Redesigning a nanobody against a peptidylprolyl isomerase

The surface this nanobody covered on its target, a peptidylprolyl isomerase, was a pocket lined with aromatic and aliphatic side chains, flanked by a proline-rich loop. CDR2 reached into the pocket, while CDR3 lay along the loop. All structures and binding changes here were computed by a model, and none was measured.

Target: MSELKIEKIAPGDGKTFPTVGSLVTIHYEGTLENGKKFDSSRDRGKPFQTYIGVGQVIKGWDQGIPTLSLGEKAKLTIPGPLAYGPRGFPGLIPPNATLIFEVELLGIDN

Starting nanobody: QVQLVESGGGLVQAGDSLRLSCAASGRTSSNPLRGWFRQALGKEREFVAVINWVMGLTYYTDSVKGRFTISRDNAKNTVYLQMNSLKPEDTAVYYCARYGDDEDDEFDPEKDVDYWGQGTQVTVSS

This is the structural model for those sequences.
């Protein structure tokens, strides 16, 4: 059974965590297991914002991001069933691909 | 009930730009995919662009690459199609599309649509 893996890279404040429905602000870089980058908010020069824990993002983010405190950097290794599953995305994400995200939680708006 | 409401269409000249918007209301799918299609008079509806809002992943039909940009405002649940360098052959009714939640097969952006908006007319004169 494949599970979400979270590796902490740099600590956050250890006190402020997203709750279900929080608006979070995140920088991220996503790669396939072979190291091929498929997306990066840093390349666009603008952090990504989303409501977390409510099904607006892939399951691996909804499960992983709430475990990070404000300012934290982490690597999320997200198996296919918690990412894009059998559907993939044309030209970028193969079916059932495991995705690796380096994320930085920049803001939380409860 | 889901409603997809397109806006921003109109009559423009070749070389002009337009931005289409699609606002979604009612019960929404958990599927993060949204698309744009178009149908010119006397032709079948054709795929234009699709976006996955989480990572900004996009995919375009060849004839619009470099000219059209699909984007989404996650906070507003609104999808946009920025159309630059418009040509008369871009004349069509443009439809916003929602994709179904069937996760069993590889995603087909041309065939997996489960709901269409009402459409907005874009007319590009030479």
């Amino acid at each position: 059974m494949s599970e979400l893996k979270i590796e902490k890279i740099a600590p956050g404040d250890g006190k402020t965590f997203p709750t279900v429905g929080s608006l979070v602000t995140i920088h991220y870089e996503g790669t396939l297991e072979n190291g091929k980058k498929f997306d990066s908010s840093r390349d666009r020069g603008k952090p990504f914002q989303t409501y977390i824990g409510v099904g607006q993002v892939i399951k691996g983010w909804d499960q992983g991001i709430p475990t990070l405190s404000l300012g934290e950097k982490a690597k999320l290794t997200i198996p296919g069933p918690l990412a894009y599953g059998p559907r993939g995305f044309p030209g970028l994400i193969p079916p059932n691909a495991t995705l690796i995200f380096e994320v930085e939680l920049l803001g939380i708006d409860n | 009930q889901v409603q997809l409401v397109e806006s921003g269409g109109g009559l423009v000249q070749a070389g002009d730009s337009l931005r289409l918007s699609c606002a979604a209301s009612g019960r929404t799918s958990s599927n993060p995919l949204r698309g744009w299609f178009r149908q010119a008079l006397g032709k079948e509806r054709e795929f234009v662009a699709v976006i996955n809002w989480v990572m900004g992943l996009t995919y375009y039909t060849d004839s619009v690459k470099g000219r059209f940009t699909i984007s989404r405002d996650n906070a507003k649940n609104t999808v946009y199609l920025q159309m630059n360098s418009l040509k008369p052959e871009d004349t069509a009714v443009y439809y916003c599309a929602r994709y179904g939640d069937d996760e069993d097969d590889e995603f087909d952006p041309e065939k997996d649509v489960d709901y269409w908006g009402q459409g907005t007319q874009v007319t590009v004169s030479s």

Numbering runs sequentially along each chain, without an antibody scheme. Each candidate carried replacements in the binder and was compared with the working design, the best one so far.

1. V54R replaced the binder's Val54, a CDR2 residue resting on the target's Val57. Following V54R, the nanobody was predicted to bind more strongly, and this became the working design. The arginine kept that contact and added the target's Gln56. Its longer chain probably covered more of the pocket's rim while leaving the charge near water.

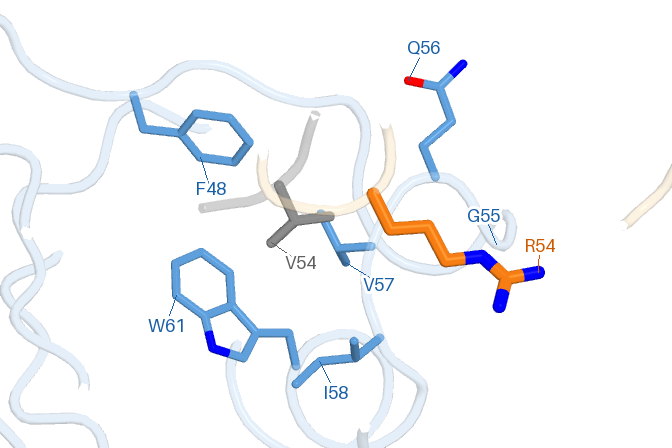
V54R near the target's Gln56, Val57 and Ile58, with the old side chain gray, the new one orange and target residues blue. Here and below, any dashes link polar atoms that lie close in one sampled model; the discussion ignores those that don't recur across predictions.

2. N52D altered the binder's Asn52, in CDR2, which lay against the target's Tyr84 and Phe89. With it engineered in, the target was expected to find the nanobody a tighter partner, so it was kept. Asp52 packed only on the phenylalanine, but the binder's Arg54 now reached the tyrosine. The new negative charge may have helped position that arginine.

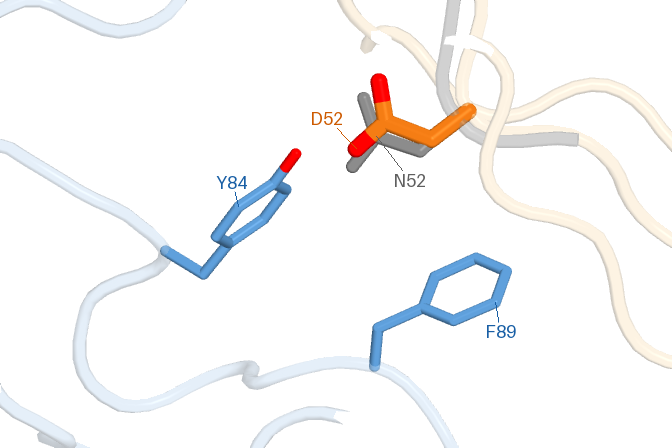
N52D beside the target's Tyr84 and Phe89.

3. Y59D removed the ring of the binder's Tyr59, which lay on Phe89 and Pro90 of the target's loop. The predicted effect on binding was severely detrimental. The aspartate only grazed Phe89, and despite gains around the pocket, the binder's Val50, Asp102 and Glu106 lost contacts. A short, charged group was probably a poor cover for this nonpolar patch.

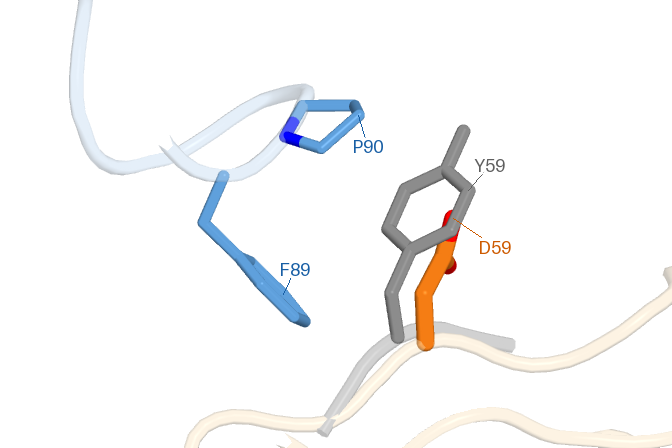
Y59D with the target's Phe89 and Pro90.

4. M55F+D101E+F107L changed the binder's Met55, which sat in the pocket among the target's Tyr28, Phe48, Val57, Trp61 and Phe101. In CDR3, Asp101 and Phe107 made backbone hydrogen bonds to the target's Arg87, and Phe107 also packed on Arg87 and Pro90. Judged against the working design, the set improved predicted binding and was adopted. Phe55 added the target's Ile58, Leu107 preserved its predecessor's contacts, and Glu101 lost the hydrogen bond. Fuller pocket packing is a plausible reason, though no replacement was isolated.

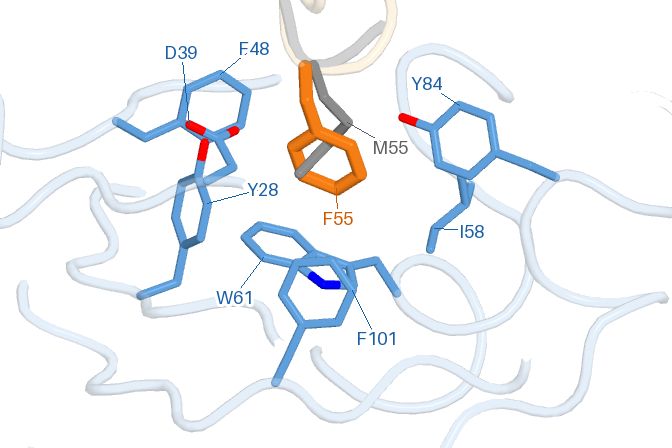
M55F among the target's Tyr28, Phe48, Ile58, Trp61 and Phe101.

5. T58W+D102Y+D105E altered peripheral binder residues: Thr58 in CDR2 brushed the target's Phe89 and Leu92, while Asp102 and Asp105 in CDR3 skimmed the loop around Arg87. With these in place, modelled engagement was far worse. No reliable complex emerged, so contacts could not explain the loss.

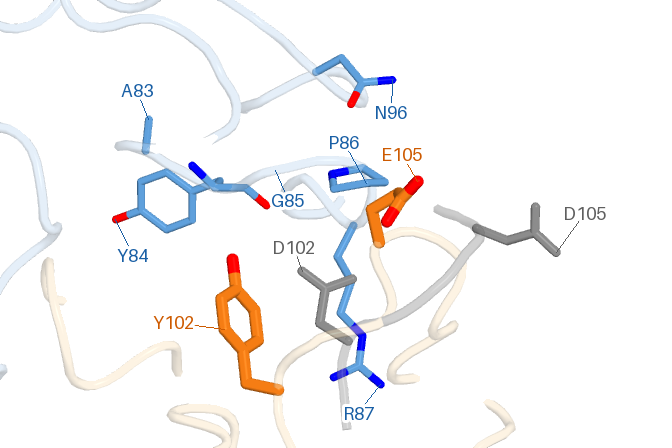
D105E and D102Y, laid onto the earlier design's pose, near the target's Pro86 and Arg87.

6. D104R reversed the charge of the binder's Asp104, a CDR3 residue in faint contact with the target's Pro86. Following this replacement, predicted binding was weaker. The arginine touched the proline just as lightly, leaving the result unexplained by contacts. A positive charge may have been unwelcome near the target's Arg87.

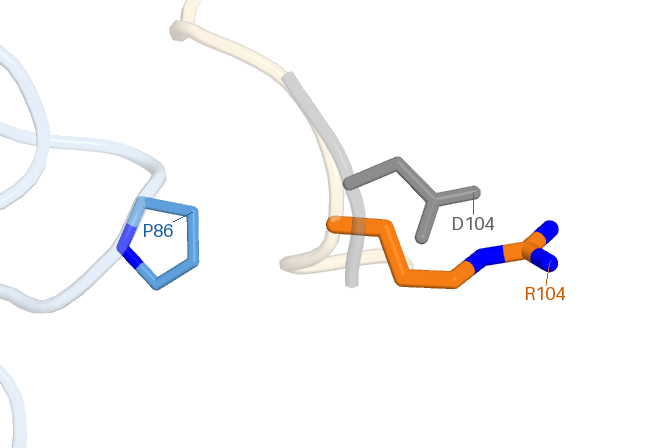
D104R next to the target's Pro86.

7. T58V+Y59K replaced the binder's lightly touching Thr58 and its neighbor Tyr59, which covered the target's Phe89 and Pro90. The target was predicted to find this candidate a much looser partner. The model could not place it with confidence. Losing the ring may have mattered, as in candidate 3, but the valine could also have contributed.

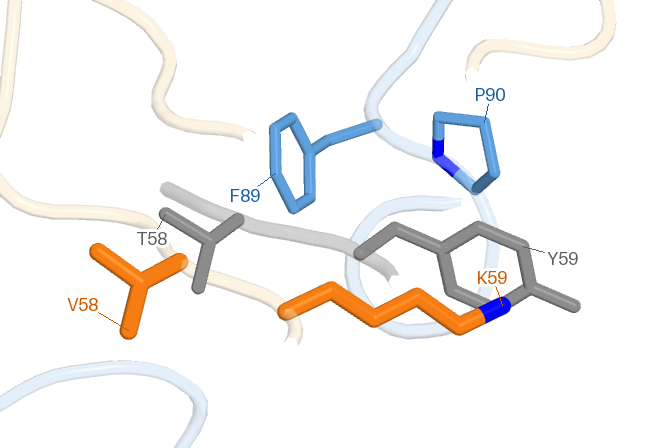
Y59K and T58V near the target's Phe89 and Pro90.

8. F55G removed the side chain of the binder's Phe55 from the target's pocket. The computed effect was strongly detrimental. Glycine made no lasting contact and the nanobody shifted, its Trp53 meeting the target's Phe48 and Val57 while its Arg54 left Val57 and Ile58. The ring had apparently served as an anchor.

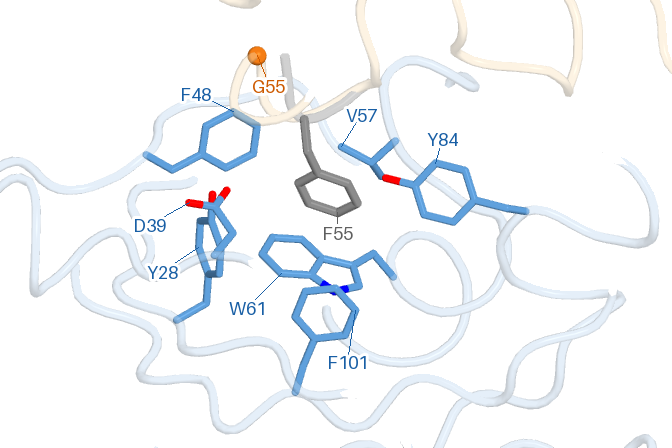
F55G amid the target's Tyr28, Phe48, Val57, Trp61 and Phe101.

9. D52S shortened and neutralized the binder's Asp52, which by then packed on the target's Tyr84 and Phe89. Against the working design, it greatly diminished predicted binding. Serine kept only the phenylalanine, and the binder's Arg54 also lost the tyrosine. This mirrored candidate 2 and suggested that the carboxylate helped organize CDR2.

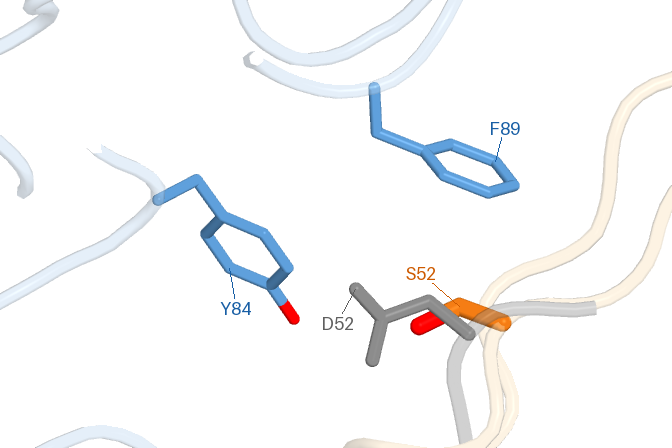
D52S with the target's Tyr84 and Phe89.

10. V50M+L57Y+L107P changed the binder's Val50, which touched the target's Phe89, and Leu57, which lay among the target's Asp39, Tyr84, Phe89, Leu92 and Ile93. It also replaced Leu107, on the target's Arg87 and Pro90. With all three in place, the target was predicted to be engaged about as well as before, so the working design stayed. Met50 reached Pro90 and Tyr57 hydrogen-bonded to Asp39. Pro107, lacking a backbone NH, lost the bond to Arg87 and packed on the target's Pro95 instead. Gains and losses may have cancelled.

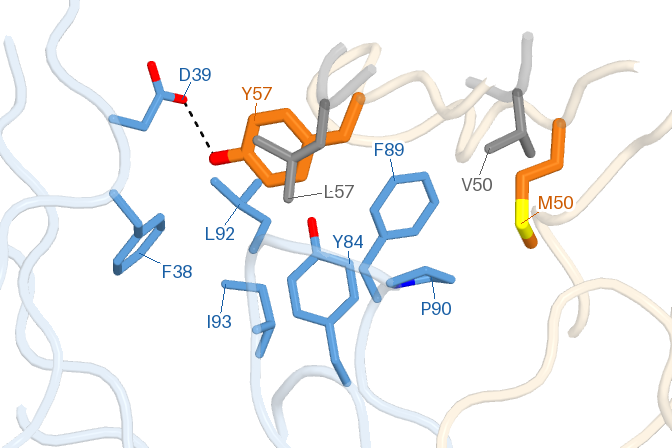
L57Y and V50M near the target's Asp39, Tyr84, Phe89 and Pro90.

11. D52E+F55V+E106D altered the binder's Asp52 beside the target's Tyr84, Phe55 in the pocket, and Glu106, a CDR3 residue on the target's Pro95. Following these replacements, the nanobody was expected to bind far more weakly. Its position was uncertain. Valine may have underfilled the pocket, although the altered acids could share the blame.

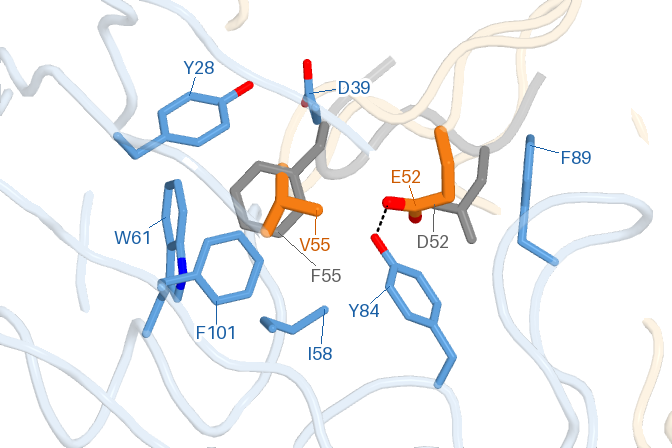
F55V and D52E with the target's Tyr28, Trp61, Tyr84 and Phe89.

12. D52R+F55L+D104F again changed the binder's Asp52 and pocket-filling Phe55, along with Asp104 at the fringe of the target's Pro86. The modelled result was a much looser partner, with no dependable arrangement of the two proteins. Reversing the charge at 52 was one plausible cause among several.

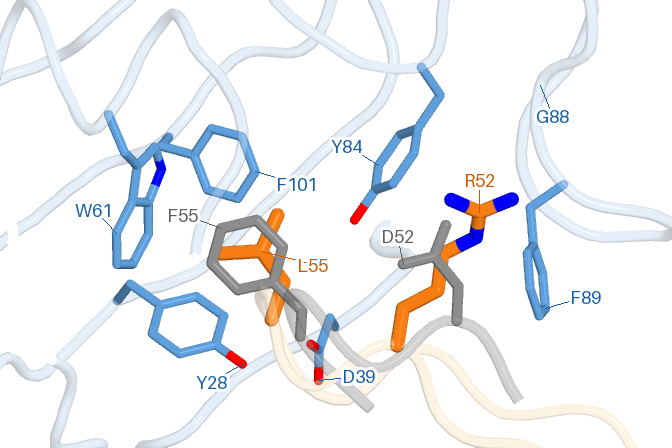
F55L and D52R near the target's Trp61, Tyr84, Phe89 and Phe101.

13. R54A+E103L trimmed the binder's Arg54, which spanned the target's Val57, Ile58 and Tyr84, and replaced Glu103 in CDR3, which grazed the target's Pro86. The effect on predicted binding was very unfavorable. Alanine reached only Val57. Leu103 packed on Pro86 and Arg87, but the binder's Leu107 lost its backbone bond to that arginine. A barer rim, a disturbed CDR3 or both could have been responsible.

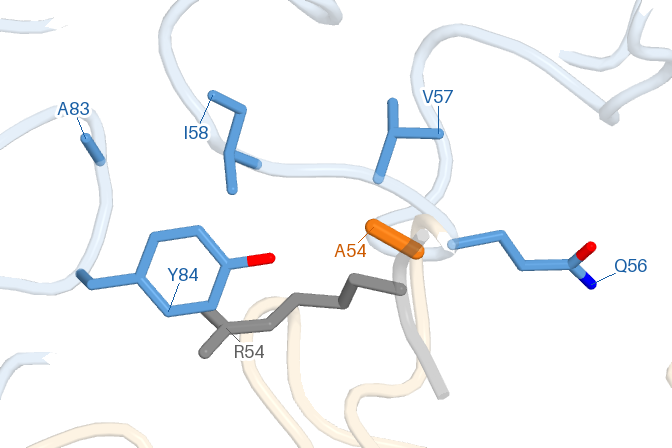
R54A beside the target's Val57, Ile58 and Tyr84.

14. V50R put a long, charged side chain in place of the binder's Val50, which rested on the target's Phe89. Compared with the working design, it sharply reduced computed binding. Arg50 hydrogen-bonded to the backbone of the target's Pro90, and the binder's Asp112 formed a salt bridge with the target's Arg87. However, the binder's Tyr59 left Pro90 and its Leu107 lost the backbone bond. The new polar contacts seemingly displaced more useful ones.

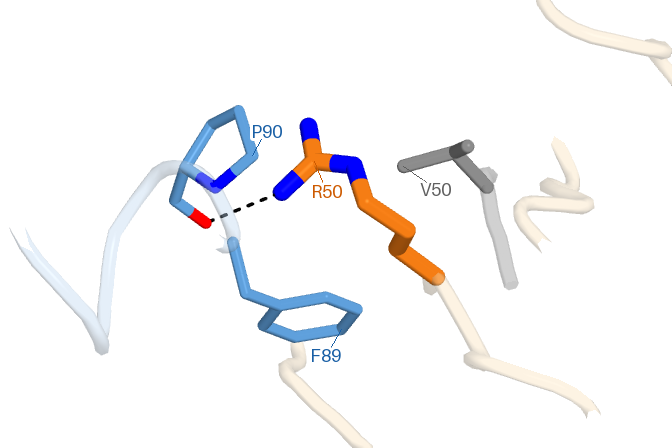
V50R with the target's Phe89 and Pro90.

15. F55Y+Y59D added a hydroxyl to the binder's Phe55 in the pocket and took its Tyr59 off the target's Phe89 and Pro90. With this pair in place, predicted engagement was far poorer, and no trustworthy complex was found. Y59D alone had already fared badly, so this said little about tyrosine at 55.

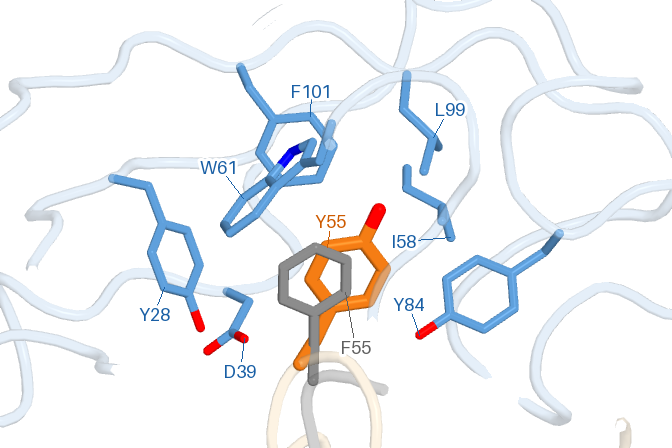
F55Y among the target's Tyr28, Ile58, Trp61 and Phe101.

16. N31D+D52I+L57E changed the binder's Asn31, a CDR1 residue brushing the target's Arg87, together with Asp52 on the target's Tyr84 and Phe89, and Leu57 in the mostly nonpolar patch beside them. Afterward, modelled binding was much weaker, and the nanobody could not be placed reliably. A glutamate near the target's Asp39 may have been costly, as may the missing carboxylate at 52.

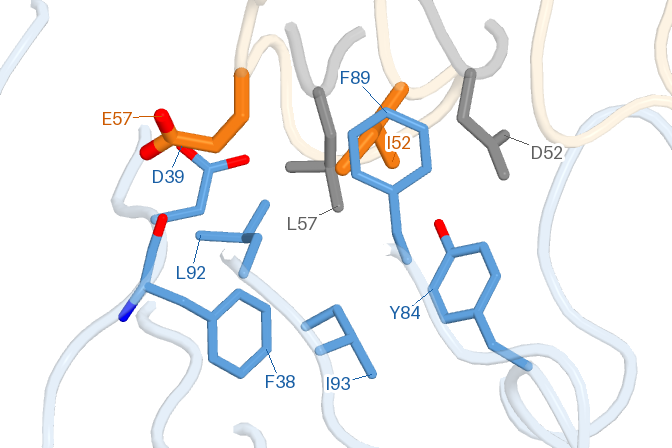
L57E and D52I near the target's Asp39, Tyr84, Phe89 and Leu92.

17. R54W+L57K replaced the binder's Arg54 on the pocket's rim and Leu57, whose partners included the target's Tyr84 and Ile93. The target was expected to find this a looser partner. Trp54 kept the arginine's contacts and added the target's Gln56. Lys57 formed a salt bridge with the target's Asp39 and a hydrogen bond to its Phe38 backbone, but lost Tyr84 and Ile93 and approached the target's Arg44. Lost packing and like-charge repulsion may have outweighed the gains, though the tryptophan's share was unknown.

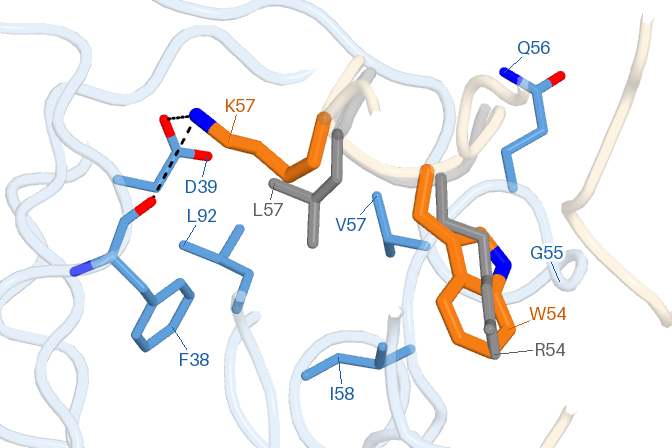
L57K and R54W with the target's Phe38, Asp39, Gln56 and Val57.

18. R54V+F55M+G100R returned the binder's rim and pocket residues to their starting identities and replaced Gly100 in CDR3, whose backbone hydrogen-bonded to the target's Arg87. The predicted effect was heavily detrimental, and the binding geometry was unresolved. Besides undoing earlier replacements, this candidate may have forced a bulky positive group against that arginine.

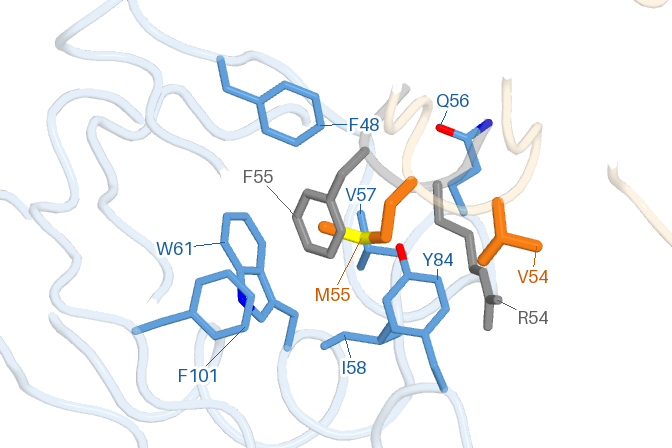
F55M and R54V near the target's Phe48, Val57, Ile58 and Trp61.

19. L33A+W53F shrank the binder's Leu33, a CDR1 residue on the target's Arg87 and Phe89, and Trp53 in CDR2, which had no stable contact. Judged against the working design, the pair improved predicted binding and was kept. Ala33 made no steady contact, and Phe53 only brushed the target's Gln56. The binder's Asp52 gained a hydrogen bond to the target's Tyr84, but that bond had also appeared in weaker candidates, so contacts did not clearly explain the gain.

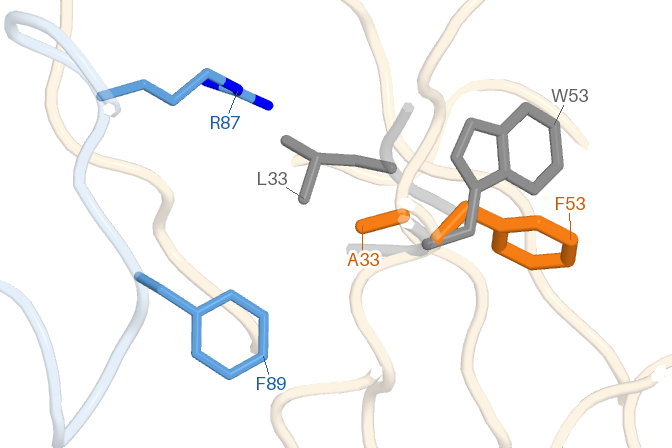
L33A and W53F with the target's Arg87 and Phe89.

Candidate 19 was the best overall, with a confidently modelled interface and far stronger predicted binding than the start. It carried L33A+N52D+W53F+V54R+M55F+D101E+F107L.

Final nanobody: QVQLVESGGGLVQAGDSLRLSCAASGRTSSNPARGWFRQALGKEREFVAVIDFRFGLTYYTDSVKGRFTISRDNAKNTVYLQMNSLKPEDTAVYYCARYGEDEDDELDPEKDVDYWGQGTQVTVSS

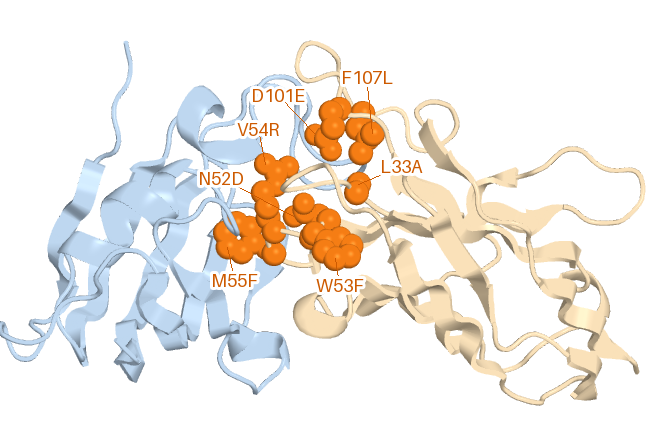
The final complex, target pale blue and binder pale orange, with side chains that differ from the start as orange spheres.

For this target, the predictions favored a large nonpolar residue at binder position 55, with phenylalanine filling the pocket in the best design. Around it they favored arginine at 54 on the rim and aspartate at 52 beside the target's Tyr84. The target's loop around Phe89 and Pro90 suited nonpolar or aromatic cover, supplied by the binder's Val50, Leu57 and Tyr59. CDR3 held the target's Arg87 through backbone hydrogen bonds from Gly100, Asp102 and Leu107, while smaller residues at 33 and 53 helped as a pair.

The predictions argued against emptying the pocket, giving up the aspartate at 52, or placing arginine at 50 or 104 or aspartate at 59. Charges at 57 also fared poorly, though only alongside other replacements. New salt bridges brought no predicted benefit in candidates that gave up existing packing.